# Reading a nanobody interface, one variant at a time

The starting design was a 121-residue nanobody against an Imm-5-like domain-containing protein, and the calculation could not settle on how it sat against that target. All structures and effects described here are predictions from a model, untested by experiment.

Target sequence: MPSKLKIKIVDNKKLRAELDELYEKMSQEDLAKWSLLLAKHILDIVCIDYNSVDEIVEGFNTNELWQAGKARMHDVRQASFKTHKLARECESEIKKTALRAVGQAVASGHMREHAMVASDYAVKTIGLINSNDADAITCERQWQLKELKKFCR

Starting nanobody: EVQLVESGGGVVQPGGSLRLSCAASGFTLSEATMYWYRQAAGIERELIASITINGKTNYVDSVKGRFTISRDNSENTMYLQMNSLRAEDTGLYYCAAFVGDSSTGTGDLYWGQGTLVTVSS

Predicted complex (target, then binder):
Amino acid sequence: MPSKLKIKIVDNKKLRAELDELYEKMSQEDLAKWSLLLAKHILDIVCIDYNSVDEIVEGFNTNELWQAGKARMHDVRQASFKTHKLARECESEIKKTALRAVGQAVASGHMREHAMVASDYAVKTIGLINSNDADAITCERQWQLKELKKFCR
Amino acid sequence: EVQLVESGGGVVQPGGSLRLSCAASGFTLSEATMYWYRQAAGIERELIASITINGKTNYVDSVKGRFTISRDNSENTMYLQMNSLRAEDTGLYYCAAFVGDSSTGTGDLYWGQGTLVTVSS
């Protein structure tokens, strides 16, 4: 199912369209792996030590178990709600947006389109950091596309 | 191998200046977005400044007007000029690079080891 842009961001529209075309061809499990990589990437940039945050560790682990057929999509959905709560409680807009990317990435085990929404939140985080500089945004989307291509054979 | 090495930290009086350097190897600095972070004792590391591949800079409010990020592509080195230093600027300063084409597969943000800045009388 083609992804629809769910949030307002400054973006590289050509690269997002390429990503969207590739996303349509990917399994949900590969999209989940990809989106967790995106989440870890953006958390590093905003200096959130995700290994010390129980809700994030639980979210990542539950999604990985779902990828392996060892957790249900309901479990993944419940874990993503805990990450949403962290985002709601966060006062830093940059860190809040990064945590929203994480929540969407975790939720990719529930619905596949959450992977693309996670990628959009990651771009929004880069935009907030860099005053919506077009080159910074393009660099993020290029990286996202390159990483997704690694799942193709 | 990607490496970042900070230098230029030291002890300085309030109102003084320091220039930090971040020497990069293993990638071309002008092809990466570069960042400066700082960490005061007992506080989380915070992003303070960035410079994009086109040279556009961004700063947090607490350093805007006092700190200037720049780079010298021929030396593959980024700089942080810190003026009008205050006691609250004391901390460990890190540079970091987001390399848009990662070969590691585990994460694309690379960190230096940090350089200590102490602002005291």

Each variant was built on the best design so far, called the template, and compared with it. Residues are numbered sequentially along each chain, without an antibody numbering scheme. CDR1, CDR2 and CDR3 are the nanobody's variable loops.

## CDR2 and the target's Asp135

Arginine in place of Asn54, in CDR2, ranked better than the start. The new side chain lay against the target's helical Asp135 and formed a salt bridge with it. A long, positively charged residue suits an exposed carboxylate, and this pairing may have helped fix the nanobody's position. The variant became the template.

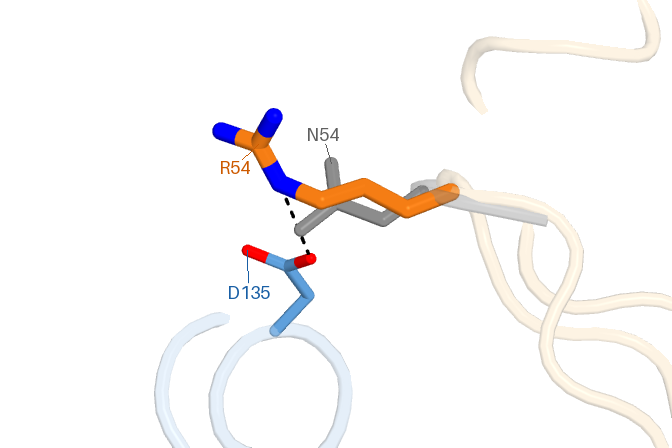
Arginine in place of Asn54 beside the target's Asp135, with the old side chain in gray, the new one in orange and the target in blue. These views use one predicted model apiece and draw its polar contacts as dashes; the discussion ignores those that don't recur across predictions.

## CDR3 and CDR2 along the target's helices

Phenylalanine in place of Gly100 together with tyrosine in place of Leu109, both in CDR3, was strongly disfavored by the calculation. Gly100 had skimmed the target's Cys139, Gln142, Trp143 and Lys146, while Leu109 had rested on its Asp44 and Ile45. The variant could not be placed reliably. Crowding at position 100 is plausible, though either edit could have been responsible.

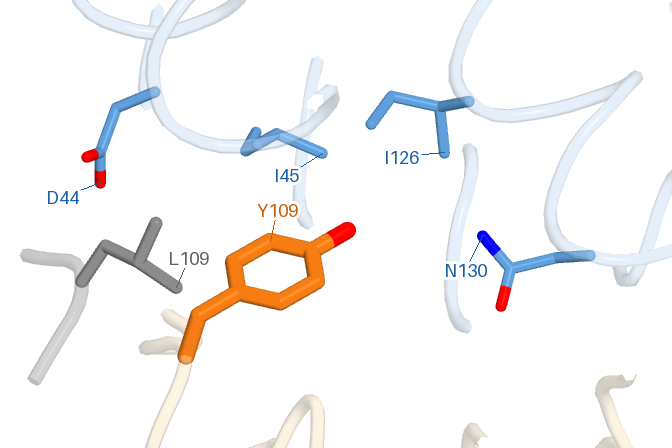
Tyrosine in place of Leu109, with the target's Asp44, Ile45, Ile126 and Asn130.

For serine in place of Gly100 alone, the predicted effect was negative. The serine gained a hydrogen bond to the target's Lys146, but the binder's Phe98 lost its contact with the target's Cys139. The new polar bond apparently did not make up for the packing given up nearby.

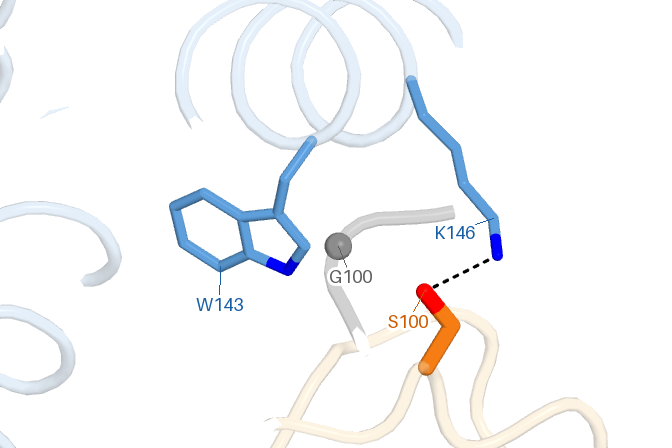
Serine in place of Gly100 near the target's Trp143 and Lys146, with the old binder laid onto the new pose.

Isoleucine in place of both Thr52 in CDR2 and Asp108 in CDR3 ranked worse. Position 52 kept the target's Asp133 but lost its Asn130, and position 108 traded packing and a hydrogen bond with the target's Trp143 for a graze of its Asp44. The binder's Lys56 also lost a hydrogen bond to the target's Ser131 backbone. These losses probably outweighed a new contact between the binder's Trp111 and the target's Cys47.

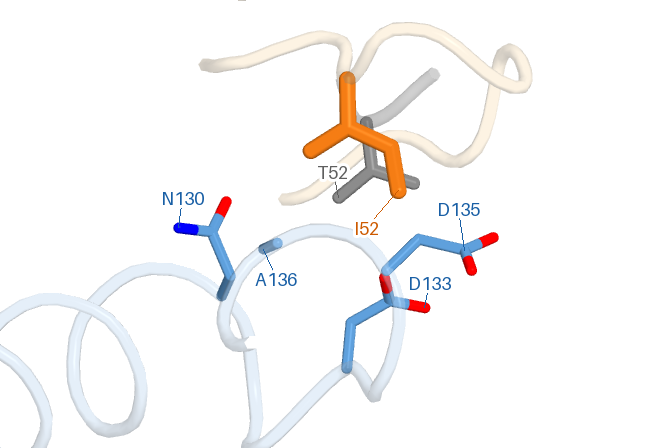
Isoleucine in place of Thr52, with the target's Asn130, Asp133, Asp135 and Ala136.

Alanine in place of both Gly100 and Gly107, in CDR3, was computed to be highly favorable, and both edits entered the template. Gly107 had lacked a steady partner, whereas Ala107 nestled against the target's Cys139 and made a backbone hydrogen bond to its Lys146. Ala100 only brushed the target's Cys139 and Gln142, and the binder's Thr106 gained contact with Lys146 on the same helix.

The gain came despite losing the salt bridge from the binder's Glu44 to the target's Lys95, and the packing of the binder's Thr52 and Arg54 against the target's Asn130 and Asp135, respectively. Alanine restricts a backbone more than glycine does, so the pair may have steadied the loop, but neither edit was tested alone.

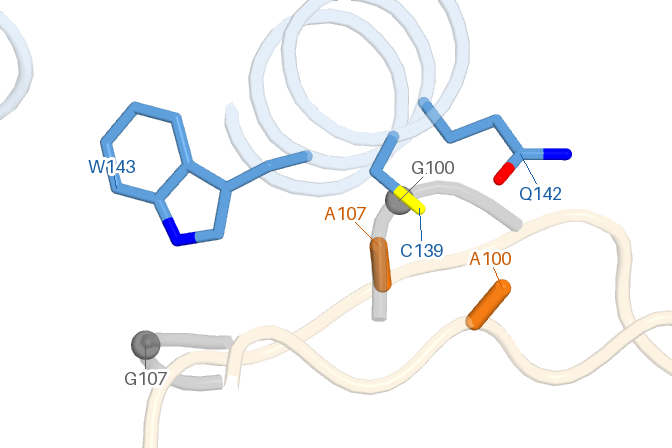
Alanine in place of Gly107 and Gly100 near the target's Cys139, Gln142 and Trp143, with the old binder laid onto the new pose.

Proline in place of Ala100, combined with glutamate in place of Asp108, was predicted to be deleterious. Pro100 pressed more closely against the target's Cys139. Glu108, like the aspartate, formed a salt bridge with the target's Lys146 while lying near its negatively charged Glu147. These contacts did not explain the decline.

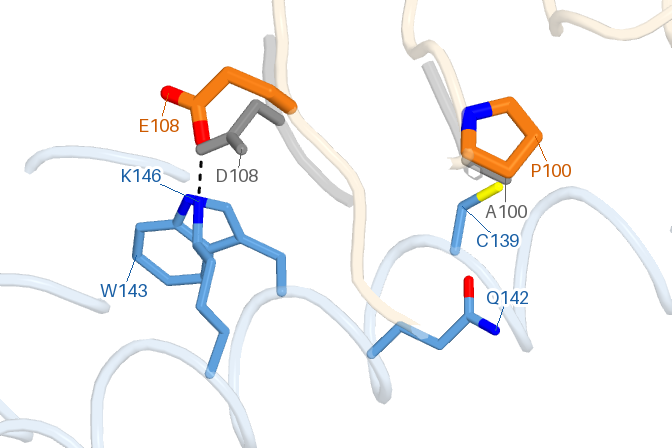
Glutamate in place of Asp108 and proline in place of Ala100, with the target's Cys139, Gln142, Trp143 and Lys146.

Arginine in place of Ser50, in CDR2, ranked far worse. The serine had made a hydrogen bond to the target's Asn130, and with arginine no dependable arrangement of the complex emerged. A site within reach of a short hydroxyl group probably had little room for a long, charged side chain.

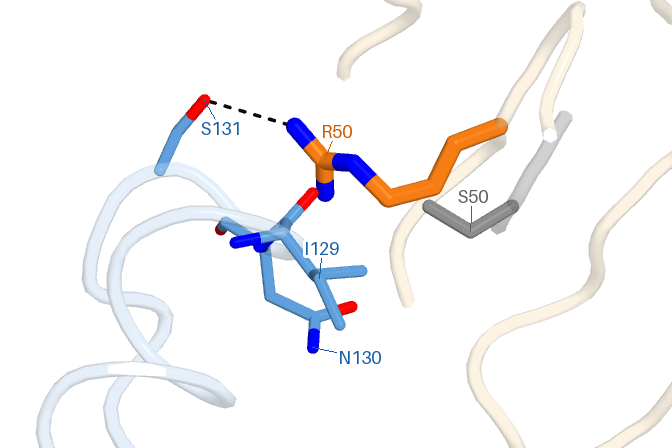
Arginine in place of Ser50, with the target's Ile129, Asn130 and Ser131.

## Around the target's Ile45 and Lys146

Phenylalanine in place of Leu109, in CDR3, was favored by the calculation and was carried forward in the template. Both side chains leaned on the target's helical Ile45, so the partner stayed the same. The broader aromatic ring may have covered this nonpolar surface more fully.

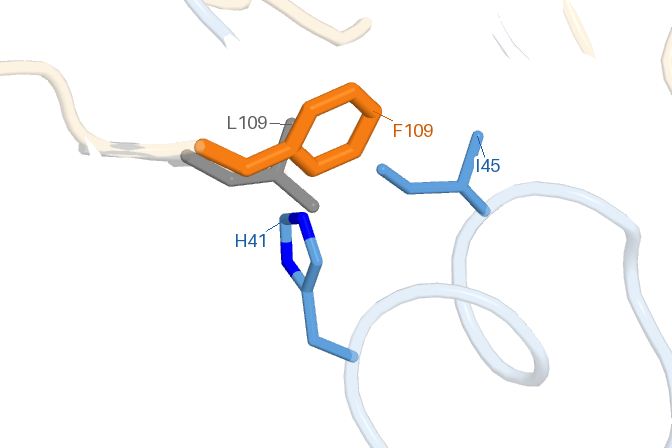
Phenylalanine in place of Leu109, with the target's His41 and Ile45.

With glutamine in place of Phe109, the predicted effect was strongly negative. Glutamine still reached the target's Ile45, and the binder's Asp108 was even relieved of its closeness to the target's Glu147. The likely problem was chemical, since a polar amide is a poor match for isoleucine's hydrocarbon surface even when the two touch.

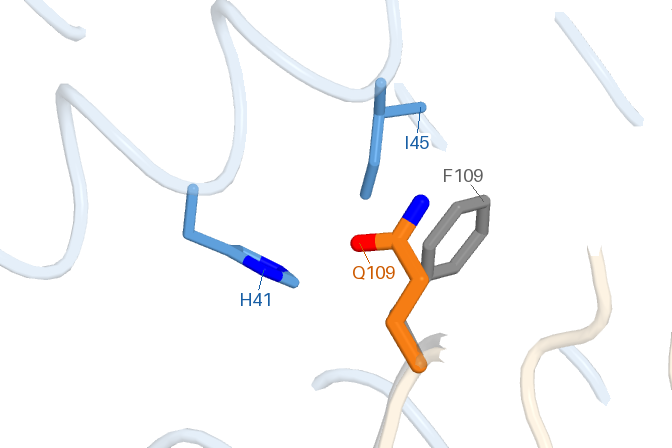
Glutamine in place of Phe109, with the target's His41 and Ile45.

Serine in place of Thr106, in CDR3, was predicted to be neutral, and the template kept threonine. Either residue lay against the target's Lys146, suggesting that threonine's extra methyl group added little.

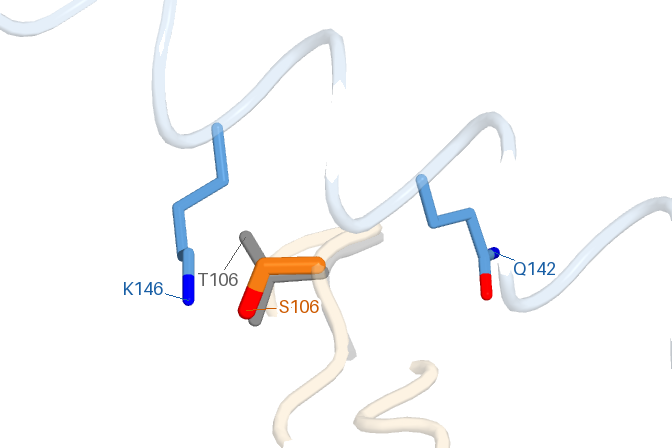
Serine in place of Thr106, with the target's Gln142 and Lys146.

Leucine in place of Tyr35 in CDR1, with valine in place of Phe109, was computed to be highly unfavorable. Tyr35 had hydrogen-bonded to the target's Asn130 and Phe109 had covered its Ile45, but the variant's position was uncertain. Leucine has no hydroxyl and valine has a short reach, so either edit or both could have undermined the interface.

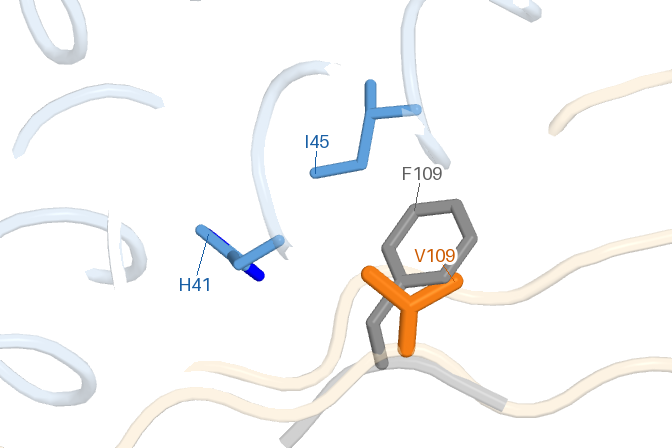
Valine in place of Phe109 near the target's His41 and Ile45, with the variant laid onto the earlier design's pose.

Leucine in place of Phe98, in CDR3, ranked far worse. The ring had spanned the target's His41, Cys139, Glu140 and Trp143, and of these leucine retained only Cys139. New contacts from the binder's Thr52 to the target's Asn130, and from the binder's Ala107 to the target's Trp143, did not compensate. This site seemed to need a broad ring to bridge its helical surfaces.

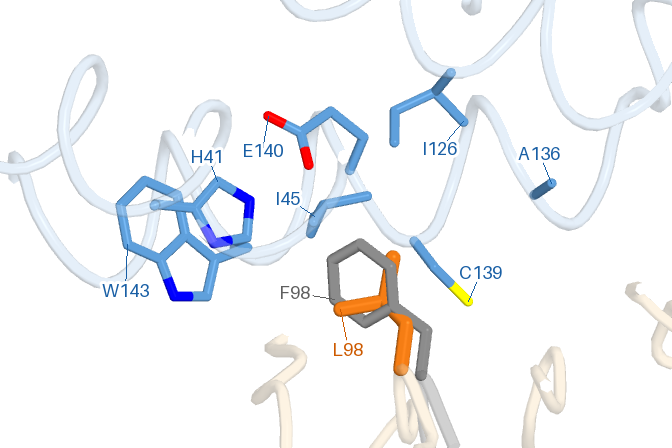
Leucine in place of Phe98, with target residues including His41, Cys139, Glu140 and Trp143.

## The loops facing the target from Asn130 to Lys146

Lysine in place of Asn58 in CDR2, alongside glycine in place of Ala107, was strongly disfavored. Asn58 had touched the target's Asn130 and hydrogen-bonded to its Ser131, while Ala107 had engaged its Cys139 and Lys146. The calculation no longer found a convincing placement. A disrupted polar fit and a looser CDR3 are both possible causes, which this variant could not separate.

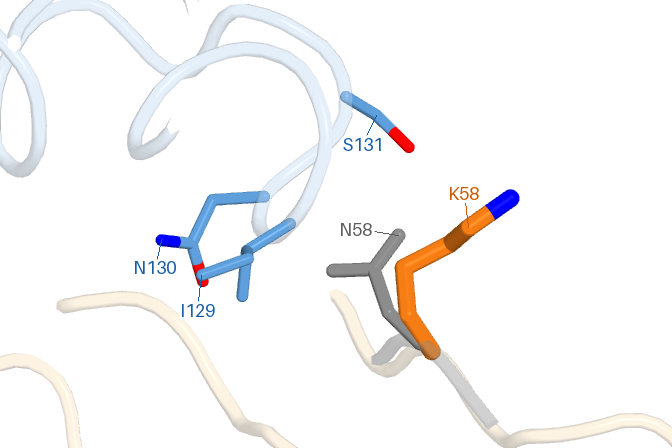
Lysine in place of Asn58 near the target's Ile129, Asn130 and Ser131, with the variant laid onto the earlier design's pose.

Arginine in place of Ile53, in CDR2, ranked about the same and was not adopted. Like isoleucine, it rested against the target's Asp135 without forming a salt bridge. The binder's Arg54 already paired with that carboxylate, perhaps leaving little for another positive charge to do.

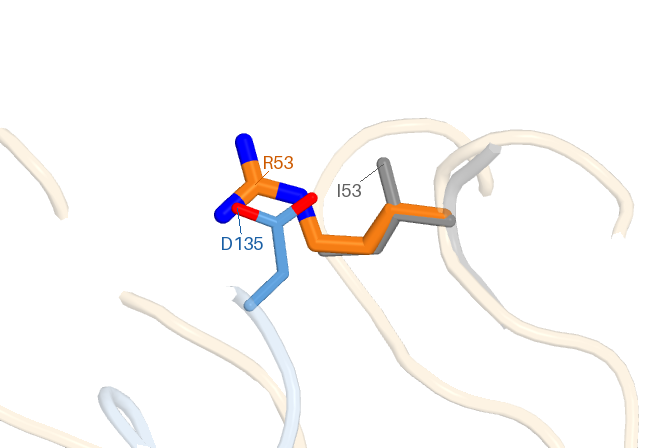
Arginine in place of Ile53, with the target's Asp135.

For asparagine in place of Thr106, the predicted effect was neutral, leaving the template unchanged. Contact with the target's Lys146 persisted, and the binder's Ala107 gained contact with the target's Trp143 to no evident benefit. As with serine, a compact polar residue seemed sufficient here.

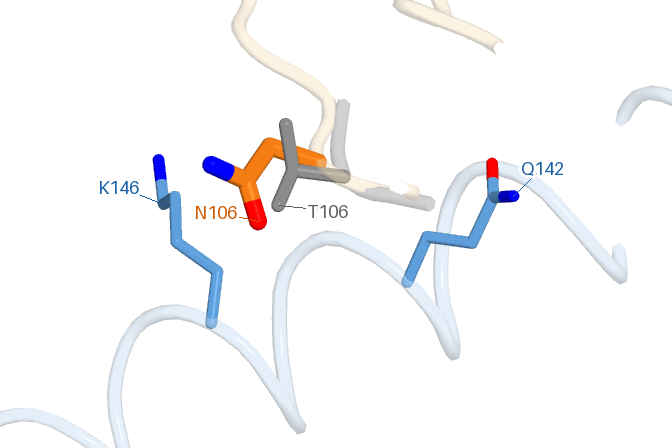
Asparagine in place of Thr106, with the target's Gln142 and Lys146.

Valine in place of Thr33 in CDR1, with tyrosine in place of Phe109, was predicted to be strongly deleterious. Thr33 had grazed the target's Asn130 and Ala136, and valine sat more firmly on the latter. Tyr109 still met the target's Ile45, but the binder's Phe98 lost the target's His41. The added hydroxyl may have disturbed this aromatic region, although the valine could also have contributed.

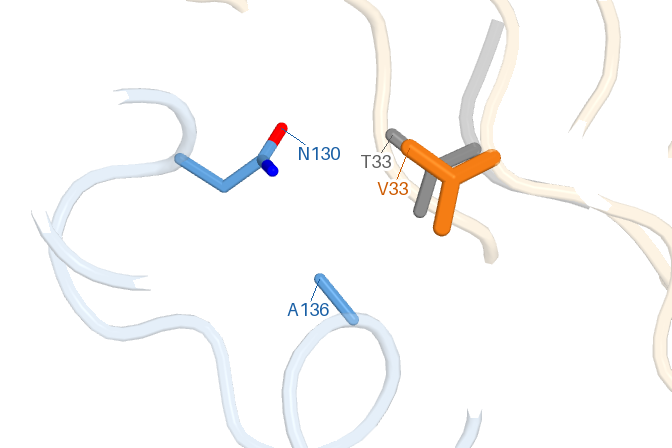
Valine in place of Thr33, with the target's Asn130 and Ala136.

Arginine in place of Thr33 alone was computed to be highly unfavorable. Where threonine had sat lightly beside the target's Asn130 and Ala136, arginine left the nanobody without a well-defined position. Those faint contacts may have belonged to a confined space, unable to take a large, charged group.

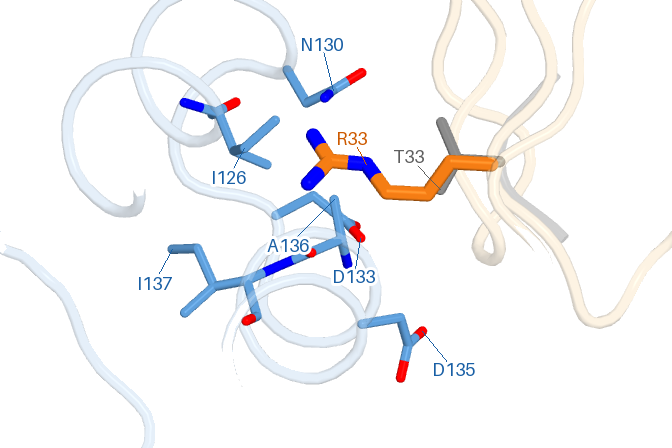
Arginine in place of Thr33 near target residues including Asn130, Asp133, Asp135 and Ala136, with the variant laid onto the earlier design's pose.

## The whole interface

The best design carried arginine in place of Asn54, alanine in place of Gly100 and Gly107, and phenylalanine in place of Leu109. It ranked far better than the start, and its interface was predicted with confidence.

Final nanobody: EVQLVESGGGVVQPGGSLRLSCAASGFTLSEATMYWYRQAAGIERELIASITIRGKTNYVDSVKGRFTISRDNSENTMYLQMNSLRAEDTGLYYCAAFVADSSTGTADFYWGQGTLVTVSS

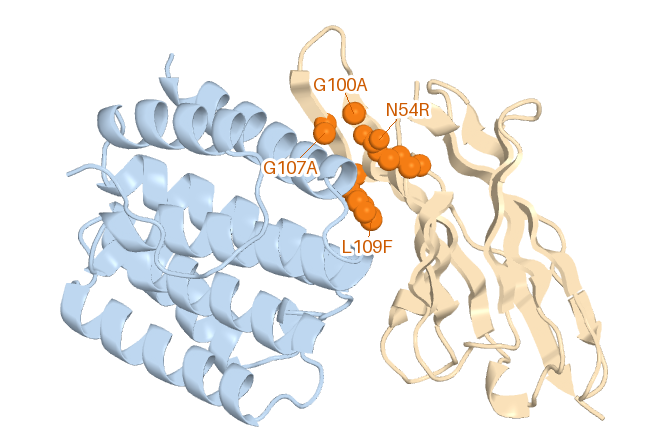
The final complex, with the target in pale blue, the binder in pale orange and the side chains that differ from the start as orange spheres.

Against this target, the predictions favored aromatic packing from CDR3, with Phe98 across the target's His41, Cys139, Glu140 and Trp143, and Phe109 over its Ile45. They also favored the alanine pair at binder positions 100 and 107. The target's Lys146 was held by the binder's Ala107 backbone, Asp108 and a compact polar residue at 106.

Around the target's Asn130 and Ser131, the favored design kept hydrogen bonds from the binder's Tyr35, Ser50, Lys56 and Asn58. Nearby, the target's Asp135 rewarded arginine at binder position 54, while another at 53 added nothing. The framework contributed too, with Tyr37, Arg45 and Leu47 against the target's Ile45, Cys47 and Ile129, and Glu44 paired with its Lys95, though these positions were never varied.

The predictions argued against arginine at binder positions 33 and 50, leucine at 98, serine at 100 and glutamine at 109. Overall, they favored nonpolar rings on the helical patches, a positive charge where it could form a salt bridge, and small side chains where space appeared tight.